Substitutions in an antibody Fv designed against an HTH crp-type domain-containing protein

The target is an HTH crp-type domain-containing protein from Oscillospiraceae, possibly a single domain of it: MNLIEYEGKKVRIIDTEKRVWEGKVTDYIYPEDNEPEEIESIIIKCKVGRFPGRSIEFTAPEIESIKVLE

The starting Fv, with heavy (HC) and light (LC) chains each numbered sequentially, is: VH: EVKLVESGGGLVKPGGSLKLSCAASGFTISRFHMSWVRQTADKRLEWVASISRKGKTYYSGSVKGRFTISRDIARNILYLQMSSLRSEDTAMYYCARPRGSIGRFIHWGQGTLVTVSS VL: DVVVTQTPLSLPVSLGDQASISCRSSEVYLDRNGNAYLEWYLQKPGQSPKLLIYKASKRYPGVPDRFSGSGSGTDFTLKISRVEAEDLGVYYCFDGDDESYKFGGGTKLEIK

The predicted pose of the binder on its target:
């Protein structure tokens, strides 16, 4: 999964616990920047999901699927 | 290995200007968010400015309109142009690399001292 | 804007004491389970700040297990179970984003 492709886009995420999230990807974080875990991640401004209005971080292993919305 | 080395600090009079530099090595500065954080004599830490990977700039309210963060990608240098300096800008200025937009400042330089005094 | 309030400002201790430092902050970022991203830093004399705790409770590699972070919502605590001489310095909590990063006012941990 190449999360940098989603930066700046509105997405739907299904996490590994089958929860659905929607929001705009506001930041992408390279593995090298994610010390100590060294796993890429994205941050969404959440519109749909458990914490609407909040910024939520997802690491690549936490994402089962991700799709660009219009 | 990541290294950050600040320079350009010194003594300057109120109303004056100074340009700080941060030479980065061990990583390509344009792939990361970069920040300036300052520490006053009372040991208070204060975020000053940041520049995103894509070049968007952010400033604390205390410096907005007076300071400009910039970078030279070809030379791998972060800058802080300071103008209209005030006594409250007296501080040790650190270059730091946050984790994207959300902090986790693991990499800091040694700092460069700026003193604003008549 | 993010406001970060840290207490106490000075914490005199004897070596071997337990120490506790409080931070009140508003959460800006969460993980998908609602865990906050509050951080704790130590600055020893003559050094730049160093990360101790991230995500409220996770120790950065190399940080001794006598350091523990806890809390959620707006209230967070750093505890040191047995203070050693190398733990002396100024502690800061931290929260915010690239528009509003904020450090707490600092807590000087010093010998009584």
């Amino acid at each position: 999964m190449n999360l940098i492709e989603y930066e700046g886009k509105k997405v739907r995420i299904i996490d590994t616990e089958k929860r659905v999230w929607e929001g705009k990807v506001t930041d992408y974080i390279y593995p090298e920047d994610n010390e100590p875990e060294e796993i890429e991640s994205i941050i969404i401004k959440c519109k749909v999901g458990r914490f609407p209005g909040r910024s939520i971080e997802f690491t690549a292993p936490e994402i089962e699927s991700i799709k660009v919305l219009e | 290995e990541v290294k950050l080395v600040e320079s350009g600090g010194g003594l300057v009079k109120p109303g004056g200007s100074l340009k700080l530099s941060c030479a980065a090595s061990g990583f390509t500065i344009s792939r990361f968010h970069m920040s300036w954080v300052r520490q006053t004599a009372d040991k208070r830490l204060e975020w000053v400015a940041s520049i995103s990977r894509k070049g968007k700039t952010y400033y604390s309210g205390s410096v907005k309109g007076r300071f400009t963060i910039s970078r030279d990608i070809a030379r791998n240098i972060l800058y802080l142009q300071m103008s209209s300096l005030r006594s409250e800008d007296t501080a040790m200025y650190y270059c730091a690399r946050p984790r994207g937009s959300i902090g986790r400042f693991i990499h800091w330089g040694q700092g460069t001292l700026v003193t604003v005094s008549s | 804007d993010v406001v970060v309030t840290q207490t106490p400002l000075s914490l005199p201790v004897s070596l071997g004491d337990q120490a506790s430092i409080s931070c009140r902050s508003s959460e800006v970022y969460l993980d998908r389970n609602g865990n906050a991203y509050l951080e704790w830093y130590l600055q020893k004399p003559g050094q730049s700040p160093k990360l101790l705790i991230y995500k409220a409770s996770k120790r950065y590699p190399g940080v001794p297990d006598r350091f523990s972070g806890s809390g959620s919502g707006t209230d967070f605590t750093l505890k040191i179970s047995r203070v050693e001489a190398e733990d002396l310095g100024v502690y800061y909590c931290f929260d915010g984003d690239d528009e509003s990063y904020k450090f707490g006012g600092g807590t000087k941990l010093e010998i009584k």

All structures and changes in binding described here are computed predictions, and none has been checked by experiment.

Round 1 combines HC R99Y with LC Y37Q, and the variant underperforms the starting design in silico. In CDR-H3, tyrosine still touches target I29 and N34 but replaces the salt bridge to target E57 with a hydrogen bond. In CDR-L1, glutamine loses the packing and hydrogen bond that LC Y37 makes with that same glutamate. Poorer engagement of target E57 may explain the result, although neither substitution is isolated.

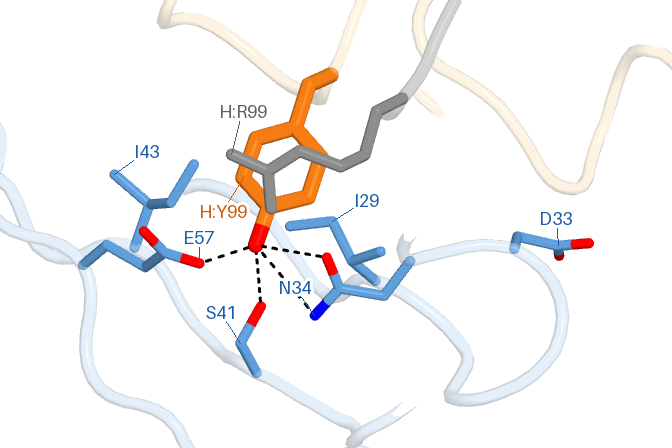
HC R99Y near target I29, N34 and E57, with the old side chain gray, the new one orange and target residues blue. Each close-up shows one of several predicted models, with close polar atoms joined by dashes; the text follows the consensus of the predictions, so the two can differ.

Round 2 introduces HC H33R, which leaves predicted binding about the same. Both histidine and arginine at this CDR-H1 position only graze target D27, so the added charge gains no salt bridge. The starting design remains the parent.

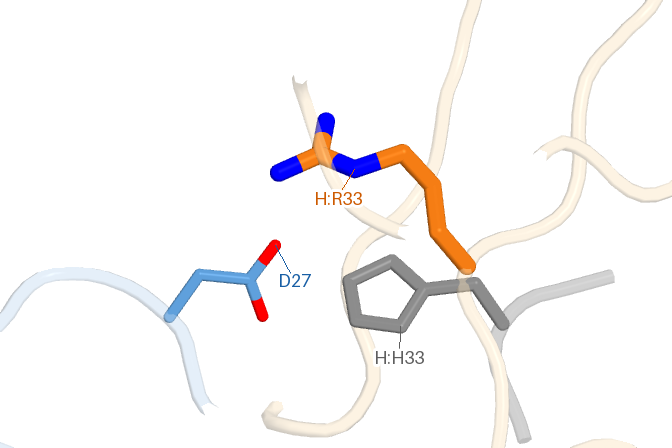
HC H33R beside target D27.

In round 3, LC N33K performs on a par with the parent in silico. This CDR-L1 residue trades a hydrogen bond to target R19 for a salt bridge to target E62. The pose shifts and HC R31 loses its salt bridge to target E32, so gains and losses may cancel. The substitution is not kept.

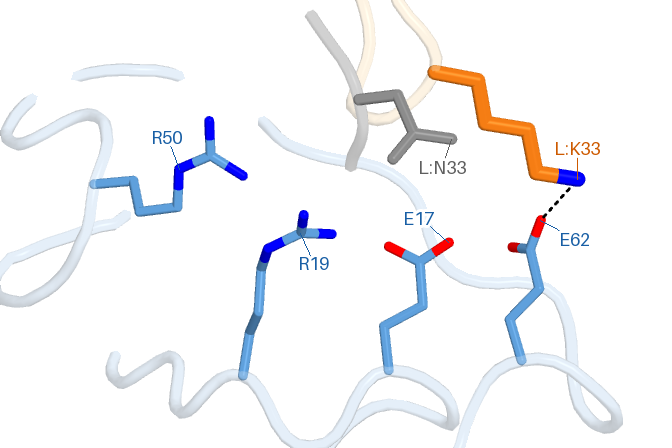
LC N33K with target E17, R19, R50 and E62.

Round 4 makes the CDR-L1 substitution LC E27R, and the modelled interaction gets stronger. Glutamate forms a salt bridge and a backbone hydrogen bond with target R54, whereas arginine lies against it despite their like charges. That exchange does not explain the gain. The benefit may arise elsewhere, as LC Y29 now hydrogen-bonds to the backbone of target S55 and E57, and LC D98 pairs with target K45. This variant becomes the parent.

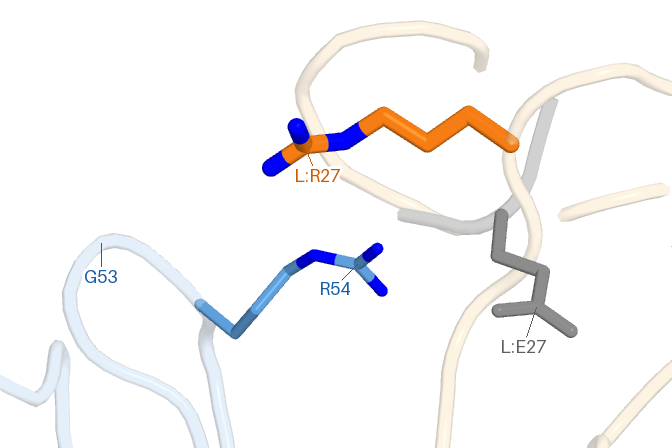
LC E27R next to target G53 and R54.

Round 5 pairs LC P61L with LC D98T and yields a poorer predicted binder. Leucine preserves the CDR-L2 contact with target P36, but threonine in CDR-L3 gives up the salt bridge to target K45. Losing that acid is a plausible cause, though LC E99 takes over the pairing and the proline replacement may also contribute.

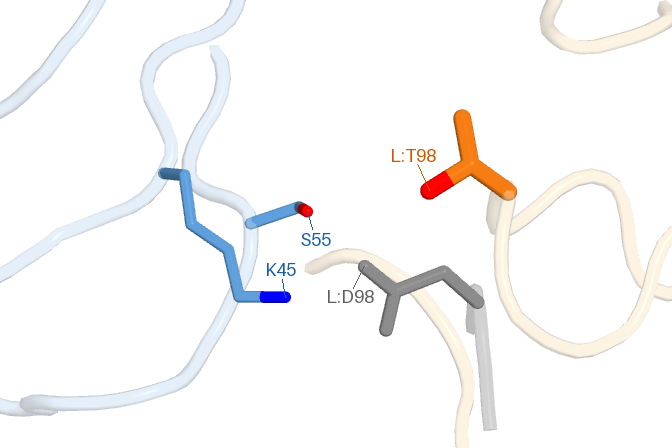
LC D98T near target K45 and S55.

In round 6, HC P98K and HC R99K together outperform the parent in silico. HC K98, like the proline before it, makes only marginal contact with target D33. HC K99 retains the packing against target I29, the hydrogen bond to N34 and the salt bridge to E57, while contact with target D33 passes to HC I106. HC I102 also gains contact with target S55. CDR-H3 may settle better on this acidic surface, but neither lysine can be credited alone. Both are carried forward.

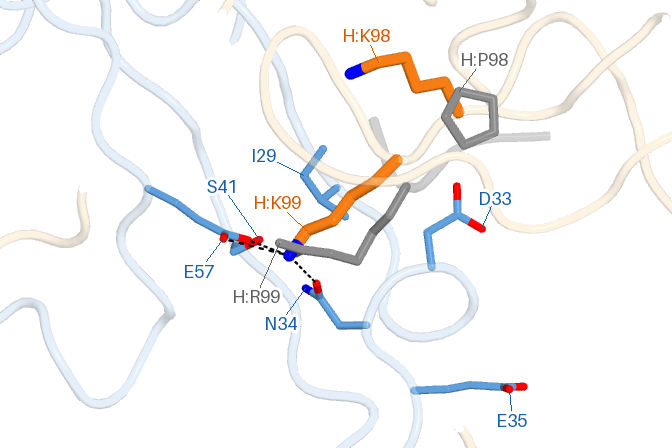
HC P98K and HC R99K among target I29, D33, N34 and E57.

Round 7 applies two reversions, HC K99R and LC R27E, and the result is far inferior by the score. HC R99 keeps the main partners of the lysine, whereas LC E27 has no lasting contact with the target. Nearby, LC V28 and LC L30 lose their hold on target R54. A loosened CDR-L1 would fit round 4, although the two effects are not separated here.

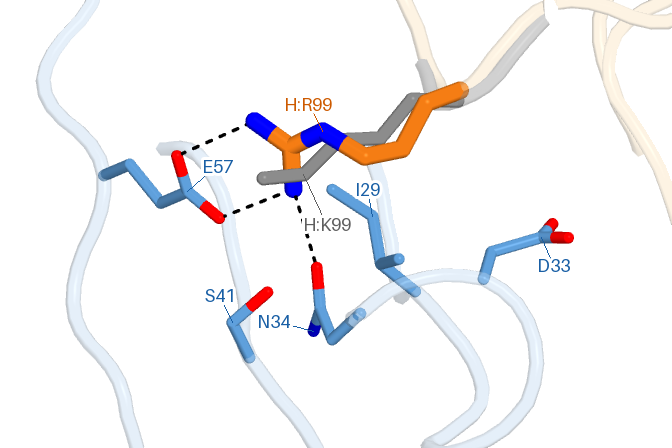
HC K99R with target I29, D33, N34 and E57.

Round 8 tests LC D31L, which makes the design much less likely to bind, by the model. Aspartate only skims target F51 and I56, and leucine is similarly peripheral to target S55 and I56. The adjacent LC R32 loses its backbone hydrogen bond to target R50, suggesting that the aspartate helps shape CDR-L1. Its direct contacts do not account for so large a drop.

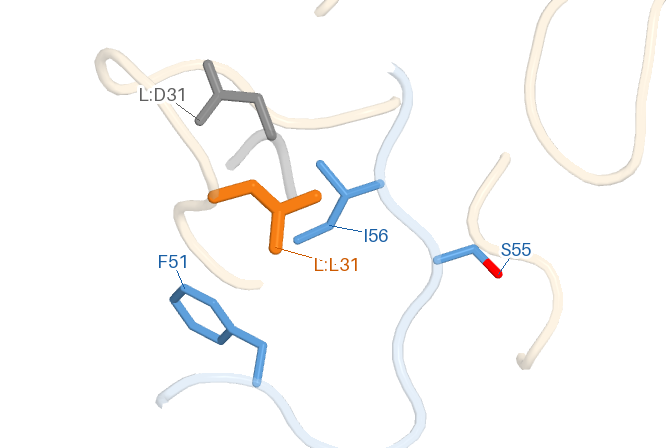
LC D31L near target F51, S55 and I56, with the old binder superimposed on the new pose.

With HC R97V in round 9, the modelled interaction gets much weaker. The short, nonpolar valine cannot replace the salt bridge to target D33 and finds no stable partner. HC K99 also loses its salt bridge to target E57, so the arginine may both supply charge and help position CDR-H3.

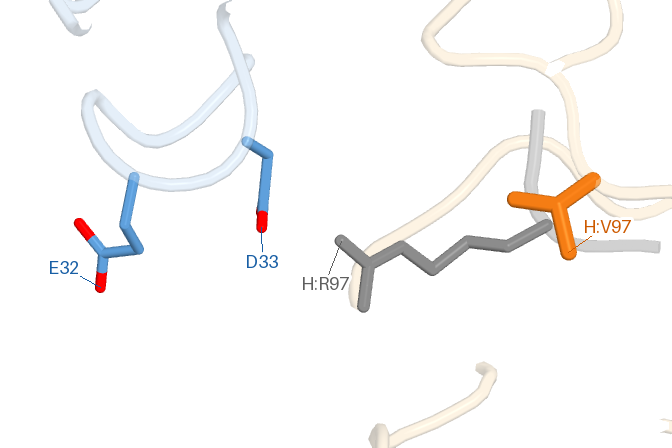
HC R97V beside target E32 and D33.

Round 10 introduces HC R53K in CDR-H2 and produces a far poorer predicted binder. Lysine retains the salt bridge to target E7 and the packing against Y30. It even adds a salt bridge to target D27 and a hydrogen bond to the backbone of target Y28. The contacts do not explain this loss, a reminder that added interactions need not improve a prediction.

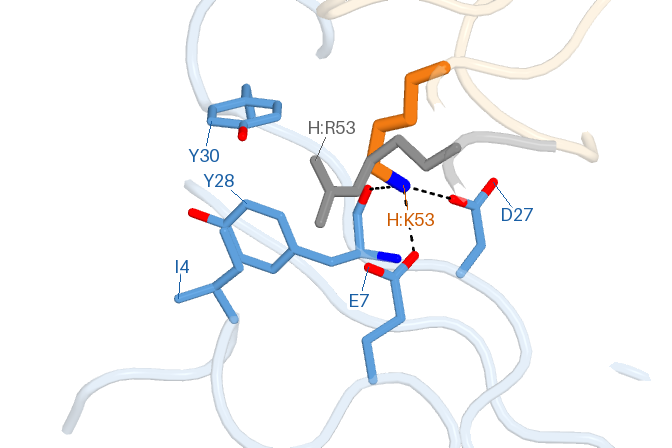
HC R53K with target E7, D27, Y28 and Y30.

Round 11 combines HC G100D and LC G34D, and the variant underperforms by a wide margin in silico. Both glycines lie at the fringe of contact. HC D100 presses against target I29 and I43 but brings negative charge close to target E57, while LC D34 loses the faint contact with target R50 and F51. The salt bridge from HC R97 to target D33 also disappears. Repulsion or reduced backbone freedom could be responsible.

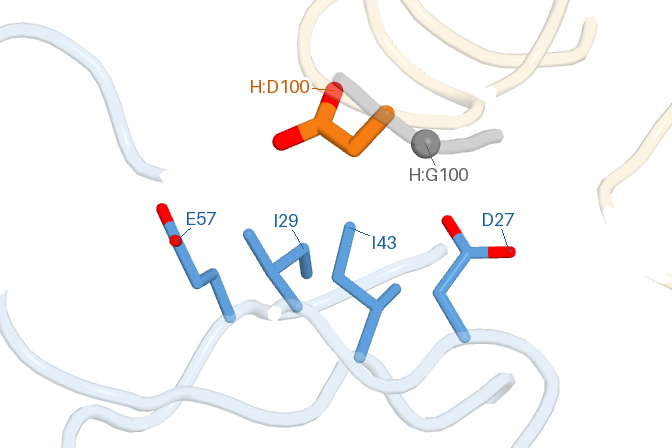
HC G100D among target D27, I29, I43 and E57.

In round 12, HC G100S is about level with the parent by the score. Serine rests against target D27 and I29, which glycine scarcely reaches, while HC K99 loses contact with target I29. Glycine therefore seems dispensable here, which points to the aspartate or the LC substitution as the problem in round 11. The parent is retained.

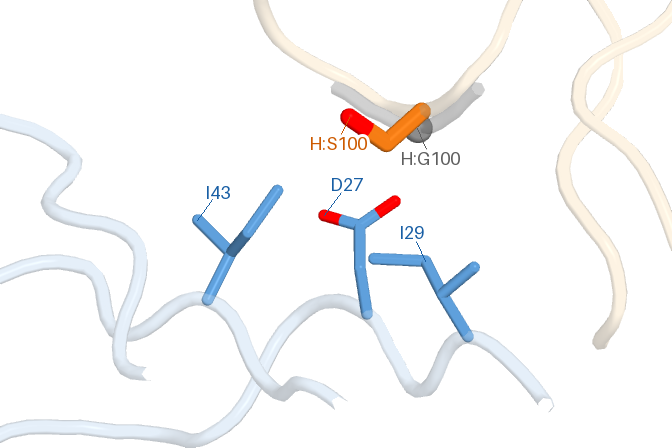
HC G100S near target D27, I29 and I43.

Round 13 makes the CDR-H3 substitution HC I106H, leaving the design far less likely to bind, by the model. Both side chains sit against target D33, and the other changes are a reshuffling of hydrogen bonds around target E35 and E37. An aliphatic group may fit better than a polar ring, but the contacts offer no clear cause.

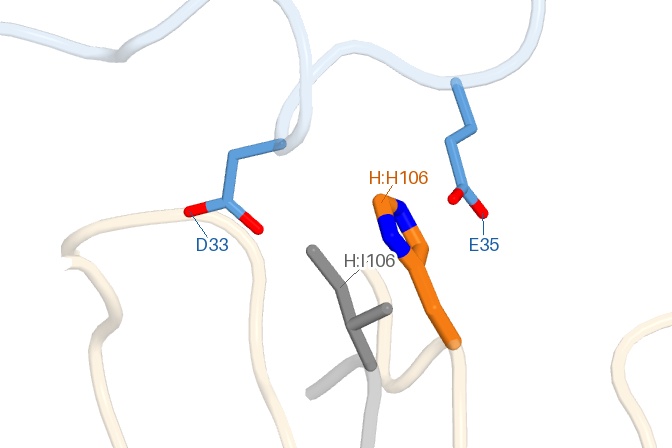
HC I106H beside target D33 and E35.

Round 14 joins HC I106N to LC R32K, and the modelled interaction gets weaker. Asparagine replaces packing against target D33 with hydrogen bonds. In CDR-L1, LC R32 lies against target W21 and F58 while forming salt bridges to D15, E17 and E62. Lysine keeps the aromatic contacts, but of those acids it pairs only with E62. Arginine's broad guanidinium group probably spans this cluster better, though either substitution could contribute.

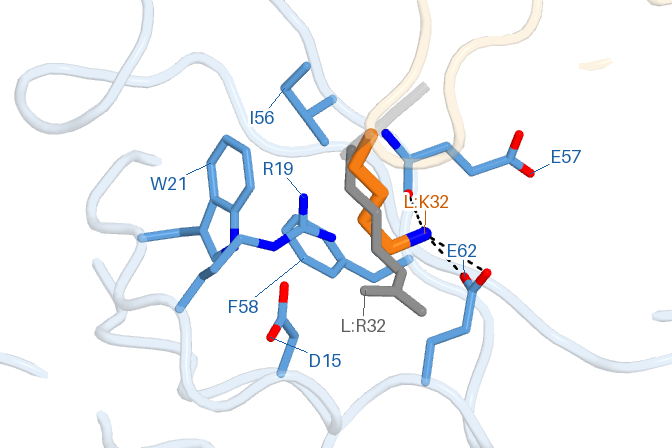
LC R32K with target D15, W21, F58 and E62.

Round 15 combines LC R32K with LC N33K and is far inferior to the parent by the score. The salt bridges to target D15 and E17 are again lost, as is the hydrogen bond from LC N33 to target R19, and both lysines converge on target E62. Because LC N33K alone is neutral in an earlier parent, loss of the arginine is the likelier cause, perhaps aggravated by crowding of the lysines.

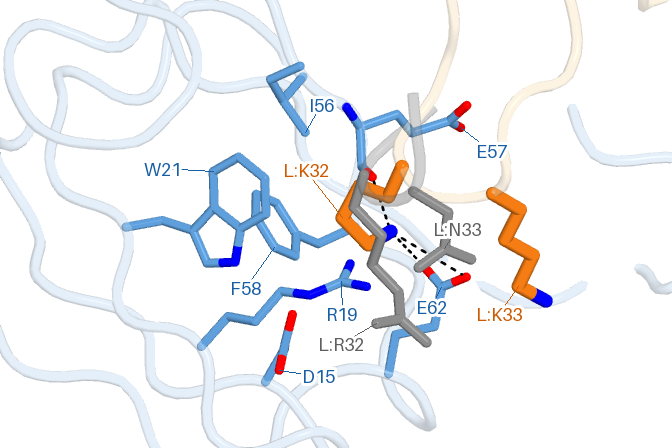
LC R32K and LC N33K near target D15, R19, W21, F58 and E62.

The best design overall comes from round 6 and carries LC E27R, HC P98K and HC R99K. It is a far better predicted binder than the starting Fv, and its interface is modelled with confidence.

Its sequence is: VH: EVKLVESGGGLVKPGGSLKLSCAASGFTISRFHMSWVRQTADKRLEWVASISRKGKTYYSGSVKGRFTISRDIARNILYLQMSSLRSEDTAMYYCARKKGSIGRFIHWGQGTLVTVSS VL: DVVVTQTPLSLPVSLGDQASISCRSSRVYLDRNGNAYLEWYLQKPGQSPKLLIYKASKRYPGVPDRFSGSGSGTDFTLKISRVEAEDLGVYYCFDGDDESYKFGGGTKLEIK

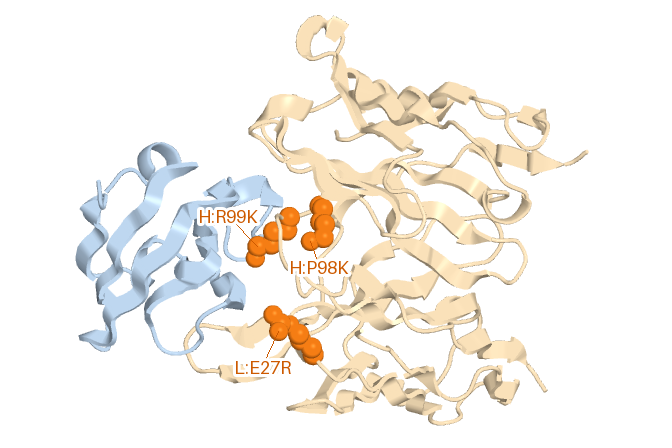
The final complex, with the target pale blue, the binder pale orange and side chains that differ from the start as orange spheres.

Against this largely acidic site, the predictions favor precisely placed basic side chains: HC R97 at target D33, HC K99 (introduced together with HC K98) at target E57, and LC R32 across target D15, E17 and E62. They also prefer arginine at HC 53 and LC 27, for reasons the direct contacts leave open. The target's basic K45 and R54 are met by CDR-L3 acids, including LC D98. The model further favors isoleucine at HC 106, a small neutral residue at HC 100, and aspartate over leucine at LC 31.

The predictions argue against treating lysine and arginine as interchangeable, giving up the contacts to target E57, or introducing acids at HC 100 and LC 34 together. Positive charge alone appears insufficient, since adding it at HC 33 or LC 33 brings no predicted gain.